# Fitting a nanobody to a nuclear transport factor 2 family protein

A tryptophan in one of the target's loops marks this binding site, its broad ring sharing the surface with both greasy and polar side chains. The target is a nuclear transport factor 2 family protein from Roseobacteraceae, and the binder is a 122-residue nanobody.

Target sequence: MEQRTEVVYRYIRALNESDLNTISDLFSDTVVALDPVGTKRIDGRAALLEFFKNGPFTRSIHAELEGQVRLAGNSAAFAFIAHSDGKEMHIIDVFEFDEHNQIAKLLAYWSNANVVNLD

Starting nanobody: QVQLQESGGGLVQAGGSLRLSCAASGRTDRNYDMGWFRQAPGKEREFVAAVQWFWGNTYNADSVKGRFTISRDNAKNTVSLQMNSLKPEDTAVYYCAAFDDSPFEEENVAYWGQGTQVTVSS

The predicted pose of the binder on its target:
């Protein structure tokens, strides 16, 4: 299994387990994240951990990949669904990797327009 | 059509605390991120804080980080702003806002509340 594809699988598993330690391991200490694209840039691993701790990881999440991870250049792009509280959010993420195969940039594409109510 | 009703404003001494609330009502055919702006006399209206509807992530302006906490109760359709360690420079009219989309800027506000006055005396 391609090493960068494995990083995506570990990320999805970390979302399902609310695993801040794995998130910390996967991301560069100088990561830049837009989550979602269009919001204020998150600079650095510490700020990104706070984003997860105070947001997604305050609730129960079930995340599952939609289709396969797409690799190009130094990047991986993938779609997934995040289920929470009877709703699902349809998300596309792009990771850009550094030379150590840590995630140096996260671009997450989602908005309230991408929510489906299951109830 | 969404209506936003603020409450909880008033006069407080420096170092004190105040809690603002904003109740959303009316026809809601979509979900909105919610937040607060403020406008001090002679200044432009500025972003204070926002909370994302789906994940509950919060965003604070640097000037209030560590002192103000935004929270949301989706069951009651309310958003609250807990303001601690208040300073005279926090004196402003505080406006509840419902955002069409990100980023959390004035141009992306779909609905505004009427505003509630917060006055912090020294």

Every structure and binding effect described here is computed, not measured. Residues are numbered sequentially along each chain, with no antibody numbering scheme. Each variant is built on and compared with the reference, meaning the best design so far.

1. Swap Trp55 to Asn in the binder's CDR2 loop and what you get is a steep decline in predicted binding. The tryptophan rests against the target's Pro56, Arg59, Ile61, Ala82 and Trp110, and its backbone hydrogen-bonds to Arg59. With asparagine, the nanobody cannot be placed reliably on the target. A small polar group is probably a poor substitute for a large ring in this mostly hydrophobic patch.

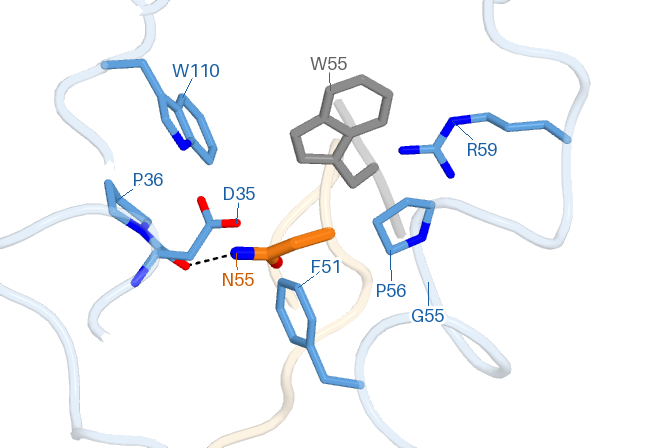
Trp55 to Asn, with the old side chain in gray, the new one in orange and target residues, including Pro56, Arg59 and Trp110, in blue. These views use one predicted model apiece and draw its polar contacts as dashes; the text follows the consensus of the predictions, so the two can differ.

2. Trp53 to Asn, also in CDR2, renders the binder more potent in the prediction. Tryptophan lies against the target's Lys87 and Val115, whereas asparagine hydrogen-bonds to Lys87 and Asn112, polar partners that seem to suit an amide. The binder's Gln52 gives up its own bond to Asn112, but its Asn31 now meets target Asn112 and Val115, and its Phe54 reaches target Ala82. This variant becomes the reference.

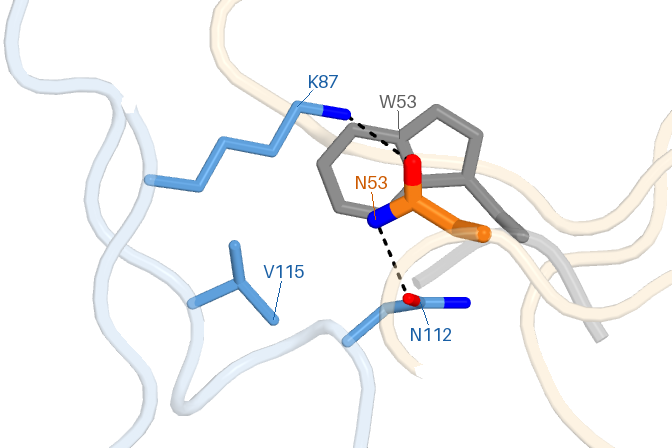
Trp53 to Asn beside the target's Lys87, Asn112 and Val115.

3. With Gln52 to Arg in CDR2, modelled binding is improved. The glutamine by now only grazes the target's Pro36 and Trp110, while arginine settles against Trp110. Its long chain and flat, charged tip are well suited to an aromatic ring, which may explain the gain. Arg52 joins Asn53 in the reference.

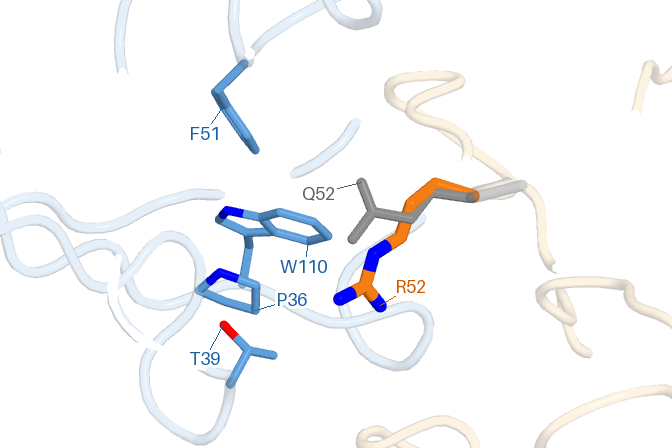
Gln52 to Arg with the target's Pro36, Thr39, Phe51 and Trp110.

4. Given Asn57 to Asp in CDR2, predicted binding drops. Asparagine hydrogen-bonds to the backbone of target Phe51 and sits against that residue and target Gly55. Aspartate keeps only the packing with Phe51. The two are nearly the same shape, so the likely difference is that aspartate cannot donate a hydrogen bond. Asn57 stays.

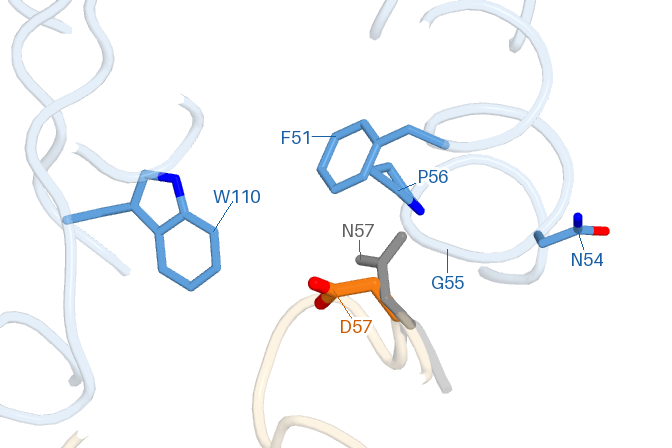
Asn57 to Asp near the target's Phe51, Asn54 and Gly55.

5. By the model's reckoning, the Phe54 to Trp variant is a far weaker binder than the reference. This CDR2 phenylalanine nestles among the target's Ala82, His83, Lys87, Glu88, Met89 and Val115, with its backbone bonded to Arg59. Tryptophan picks up target Ser84 and Trp110 but loses Glu88, Val115 and the backbone bond. The binder's Trp55 also parts from target Ala82 and Met89, suggesting that the larger ring crowds its neighbor.

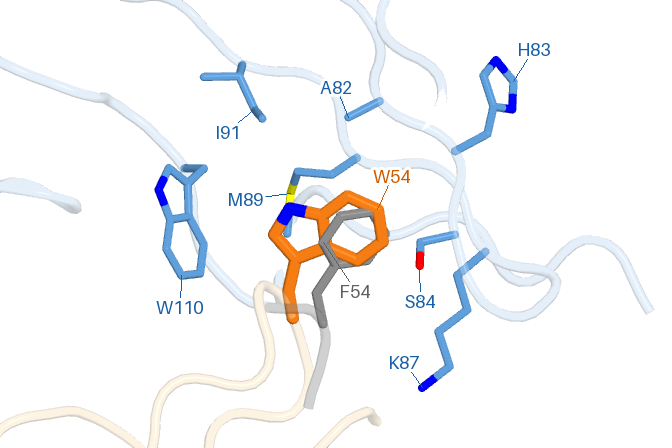
Phe54 to Trp among the target's Ala82, His83, Ser84, Lys87 and Met89.

6. Introduce Asn57 to Tyr and the computed result is a large decline in binding. Tyrosine touches more of the target, adding Pro56 and Trp110 to Phe51 and Gly55. However, the hydrogen bond to the Phe51 backbone goes, and target Arg59 trades its bond with the binder's Trp55 backbone for one with the Asn53 backbone. Extra packing apparently cannot make up for the disturbed bonds.

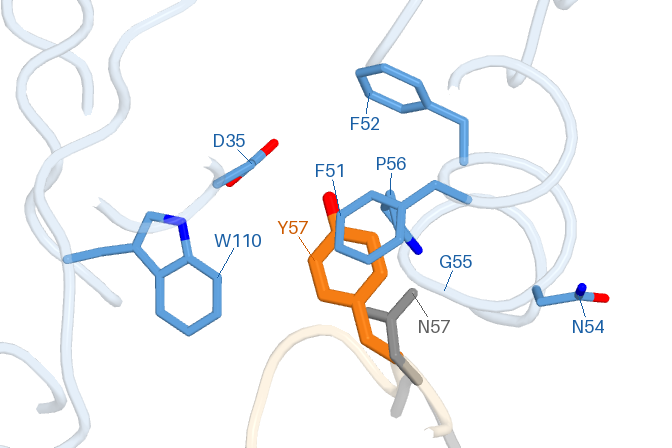
Asn57 to Tyr with the target's Phe51, Gly55, Pro56 and Trp110.

7. Asp33 to Leu, in CDR1, is predicted to leave the binder much less potent. Aspartate hydrogen-bonds to target Asn112, which leucine can only lean against. The binder's Asn31 gains a backbone bond to Asn112, but its Asn53 loses the bonds to both Lys87 and Asn112. A greasy side chain seems to unsettle this whole polar cluster.

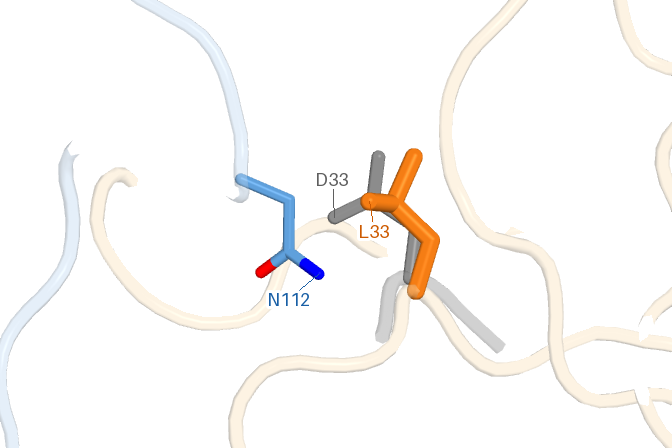
Asp33 to Leu next to the target's Asn112.

8. Under Gly56 to Glu in CDR2, expected binding is impaired. The glycine just brushes the target's Asn54, Gly55 and Arg59. Glutamate presses against Arg59 and forms a salt bridge with it, but also lands near the negative charge of target Asp85, while the binder's Trp55 loses its backbone bond to Arg59. Those costs plausibly outweigh the new charge pair.

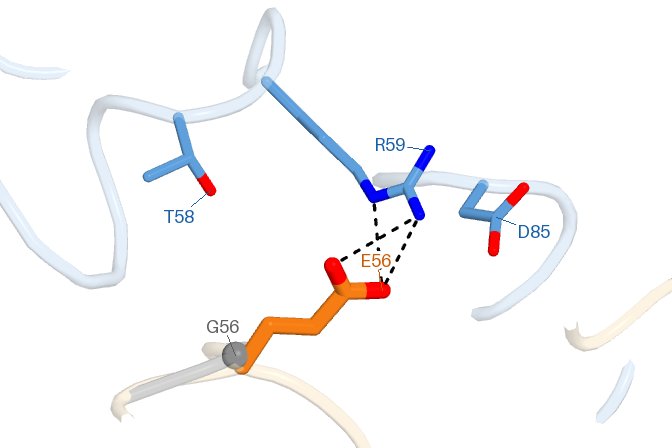
Gly56 to Glu with the target's Thr58, Arg59 and Asp85.

9. Given Asn31 to Tyr, Arg52 to Ile and Phe54 to Pro together, modelled binding drops sharply. In the reference, Asn31 of CDR1 meets target Asn112 and Val115, Arg52 lies on target Trp110, and Phe54 covers the strands around target Met89. The variant has no trustworthy bound structure, so its contacts are unknown. Replacing an aromatic ring with backbone-constraining proline could be costly, but the three effects cannot be separated.

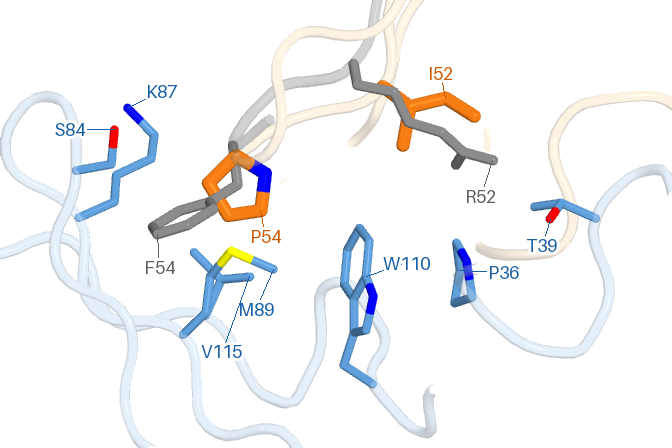
Phe54 to Pro and Arg52 to Ile, with the target's Lys87, Met89, Trp110 and Val115.

10. The model judges a variant combining Arg52 to Ile, Trp55 to Arg and Gly56 to Trp to be far weaker than the reference. Ile52 still meets target Trp110. Arg55 keeps target Pro56 and Trp110 and forms a salt bridge with Asp35, but loses Ile61, Ala82, Met89, Ile91 and the backbone bond to Arg59. Trp56 spreads over target Gly55, Arg59 and Asp85. The binder's Asn31 and Asp100 gain hydrogen bonds, while its Phe54 lets go of target Arg59, Glu88 and Val115. Lost hydrophobic packing is a reasonable explanation, though no single swap can be blamed.

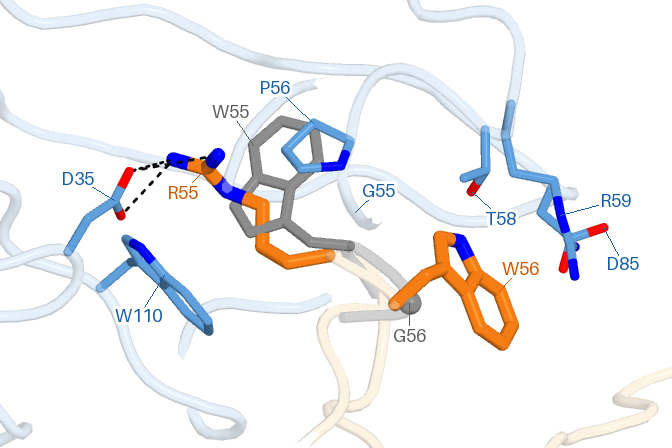
Trp55 to Arg and Gly56 to Trp, with the target's Asp35, Pro56, Arg59, Asp85 and Trp110.

11. Change Phe54 to Met and you get a decline in predicted binding. Methionine holds on to the target's Lys87, Met89 and Val115 and adds Trp110, but gives up Ala82, His83, Glu88 and the backbone bond to Arg59. The binder's Asn53 also loses its hydrogen bond to Lys87, although its Asn31 gains one to the Val115 backbone. Being hydrophobic seems insufficient here without the shape of the phenyl ring.

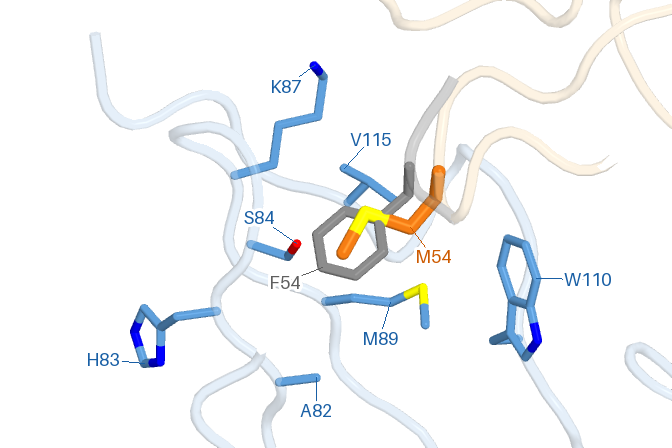
Phe54 to Met among the target's Ala82, His83, Lys87, Met89 and Val115.

12. Asp33 to Pro renders the modelled binder less potent. Proline touches target Asn112 but cannot replace aspartate's hydrogen bond. The binder's Asn53 loses both its side-chain bonds to the target, and its Asn31 slips off Asn112. New backbone bonds, from binder Arg30 to Asn112 and from Asn53 to target Arg59, may be why the loss is milder than with leucine.

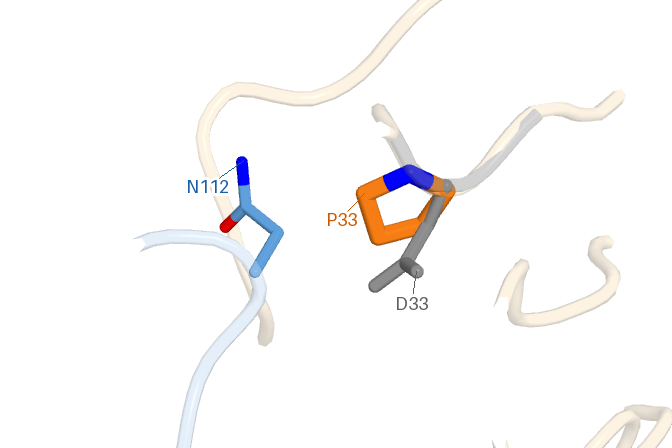
Asp33 to Pro beside the target's Asn112.

13. Computed binding under Asp33 to Gln is impaired. Glutamine is polar, yet it makes only glancing contact with target Asn112 and no hydrogen bond, and the binder's Asn31 again loses touch with that residue. All three replacements for Asp33 forfeit the same bond, which suggests that aspartate's short reach, its charge or both matter.

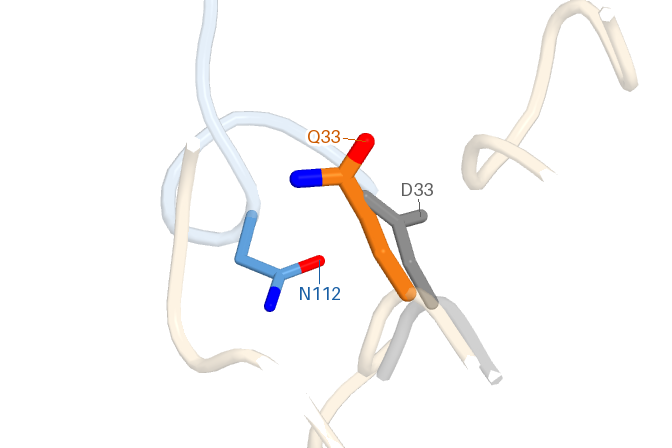
Asp33 to Gln with the target's Asn112.

14. Given Arg52 to Tyr in CDR2, plus Ser102 to His and Pro103 to Arg in CDR3, predicted binding rises. Tyrosine takes over arginine's contact with target Trp110. Where serine only skimmed target Thr39, histidine fits against Pro36, Trp110 and Ser111. Arg103, like the proline before it, hardly reaches target Gly38, and the binder's Asn31 gains a hydrogen bond to target Lys87. Fuller packing around Trp110 may be the reason, but the credit belongs to the set. All three swaps enter the reference.

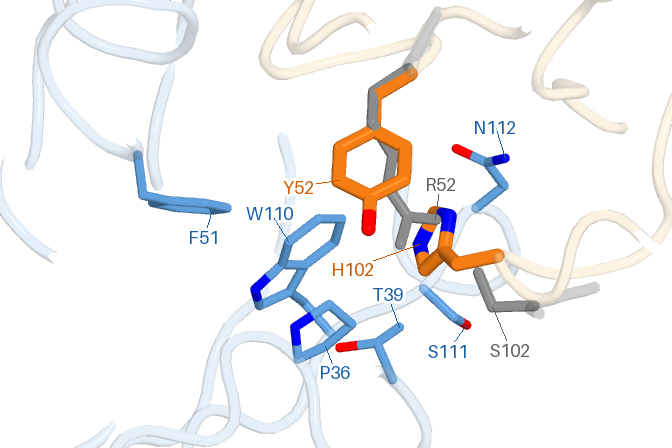
Arg52 to Tyr and Ser102 to His, with the target's Pro36, Thr39, Trp110 and Ser111.

15. By the model's reckoning, the Glu106 to Ala variant is about as good a binder as the reference. Neither side chain makes lasting contact with the target from this CDR3 position, so there is probably little to gain or lose. The swap is not kept.

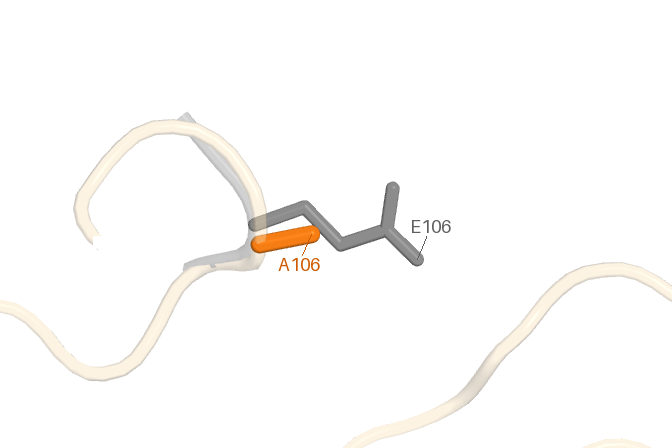
Glu106 to Ala, with no target residue close enough to draw.

16. Introduce Asn57 to Ala and what you get is a large fall in expected binding. Alanine still touches target Phe51, but loses the hydrogen bond to its backbone and the contact with target Gly55. The bond from the binder's Trp55 backbone to target Arg59 goes too, as it did with tyrosine here. Asn57 may therefore help hold the loop in position.

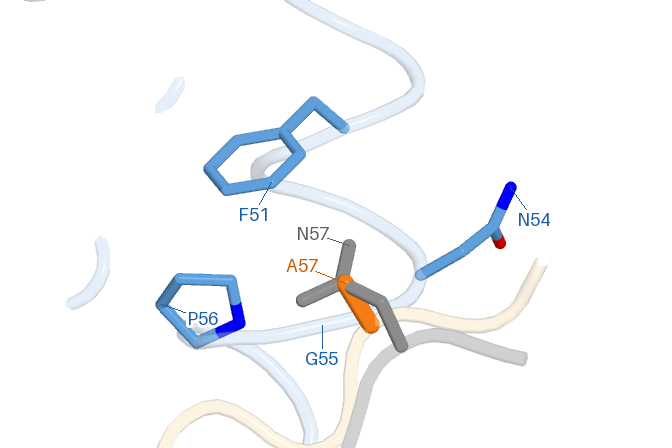
Asn57 to Ala near the target's Phe51, Asn54, Gly55 and Pro56.

17. Trp55 to Leu makes the binder less potent in the prediction. Leucine retains the target's Pro56, Met89 and Trp110 but loses Ile61, Ala82 and the backbone bond to Arg59. Hydrogen bonds from binder Asn53 to target Asn112 and from the nanobody's framework Asn74 to target Asp85 also disappear. A smaller hydrophobic side chain seems to do only part of tryptophan's job, and Trp55 stays.

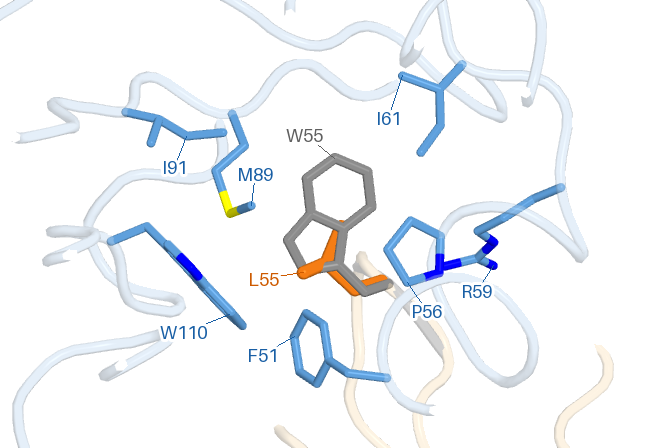
Trp55 to Leu among the target's Pro56, Arg59, Ile61, Met89 and Trp110.

The best design overall is variant 14, which differs from the start by Gln52 to Tyr, Trp53 to Asn, Ser102 to His and Pro103 to Arg. It is predicted to bind far better than the starting nanobody, and its interface is modelled with confidence.

Final sequence: QVQLQESGGGLVQAGGSLRLSCAASGRTDRNYDMGWFRQAPGKEREFVAAVYNFWGNTYNADSVKGRFTISRDNAKNTVSLQMNSLKPEDTAVYYCAAFDDHRFEEENVAYWGQGTQVTVSS

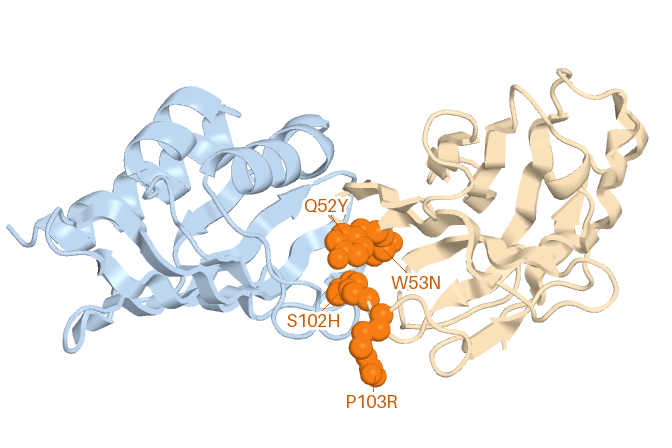
The whole final complex, with the target in pale blue, the binder in pale orange and the side chains that differ from the start as orange spheres.

Against this target, the predictions favor an interface carried by two CDR2 aromatics: Phe54 on the target strands around Ala82 and Met89, and Trp55 against target Pro56, Ile61 and Trp110, both with backbone bonds to target Arg59. Around them, they favor short hydrogen-bonding side chains, namely Asp33 and Asn53 for target Asn112, Asn53 also for target Lys87, and Asn57 for the backbone of target Phe51. They also appear to reward packing on target Trp110, supplied by Arg52 or by Tyr52 and His102, a pair tried only together with Arg103.

The swaps to avoid, on these predictions, are those that resize either central aromatic, replace Asp33 or Asn57, or put an acid in place of the binder's Gly56, close to target Asp85. An added contact or salt bridge tends not to pay when it costs CDR2 its backbone hydrogen bonds.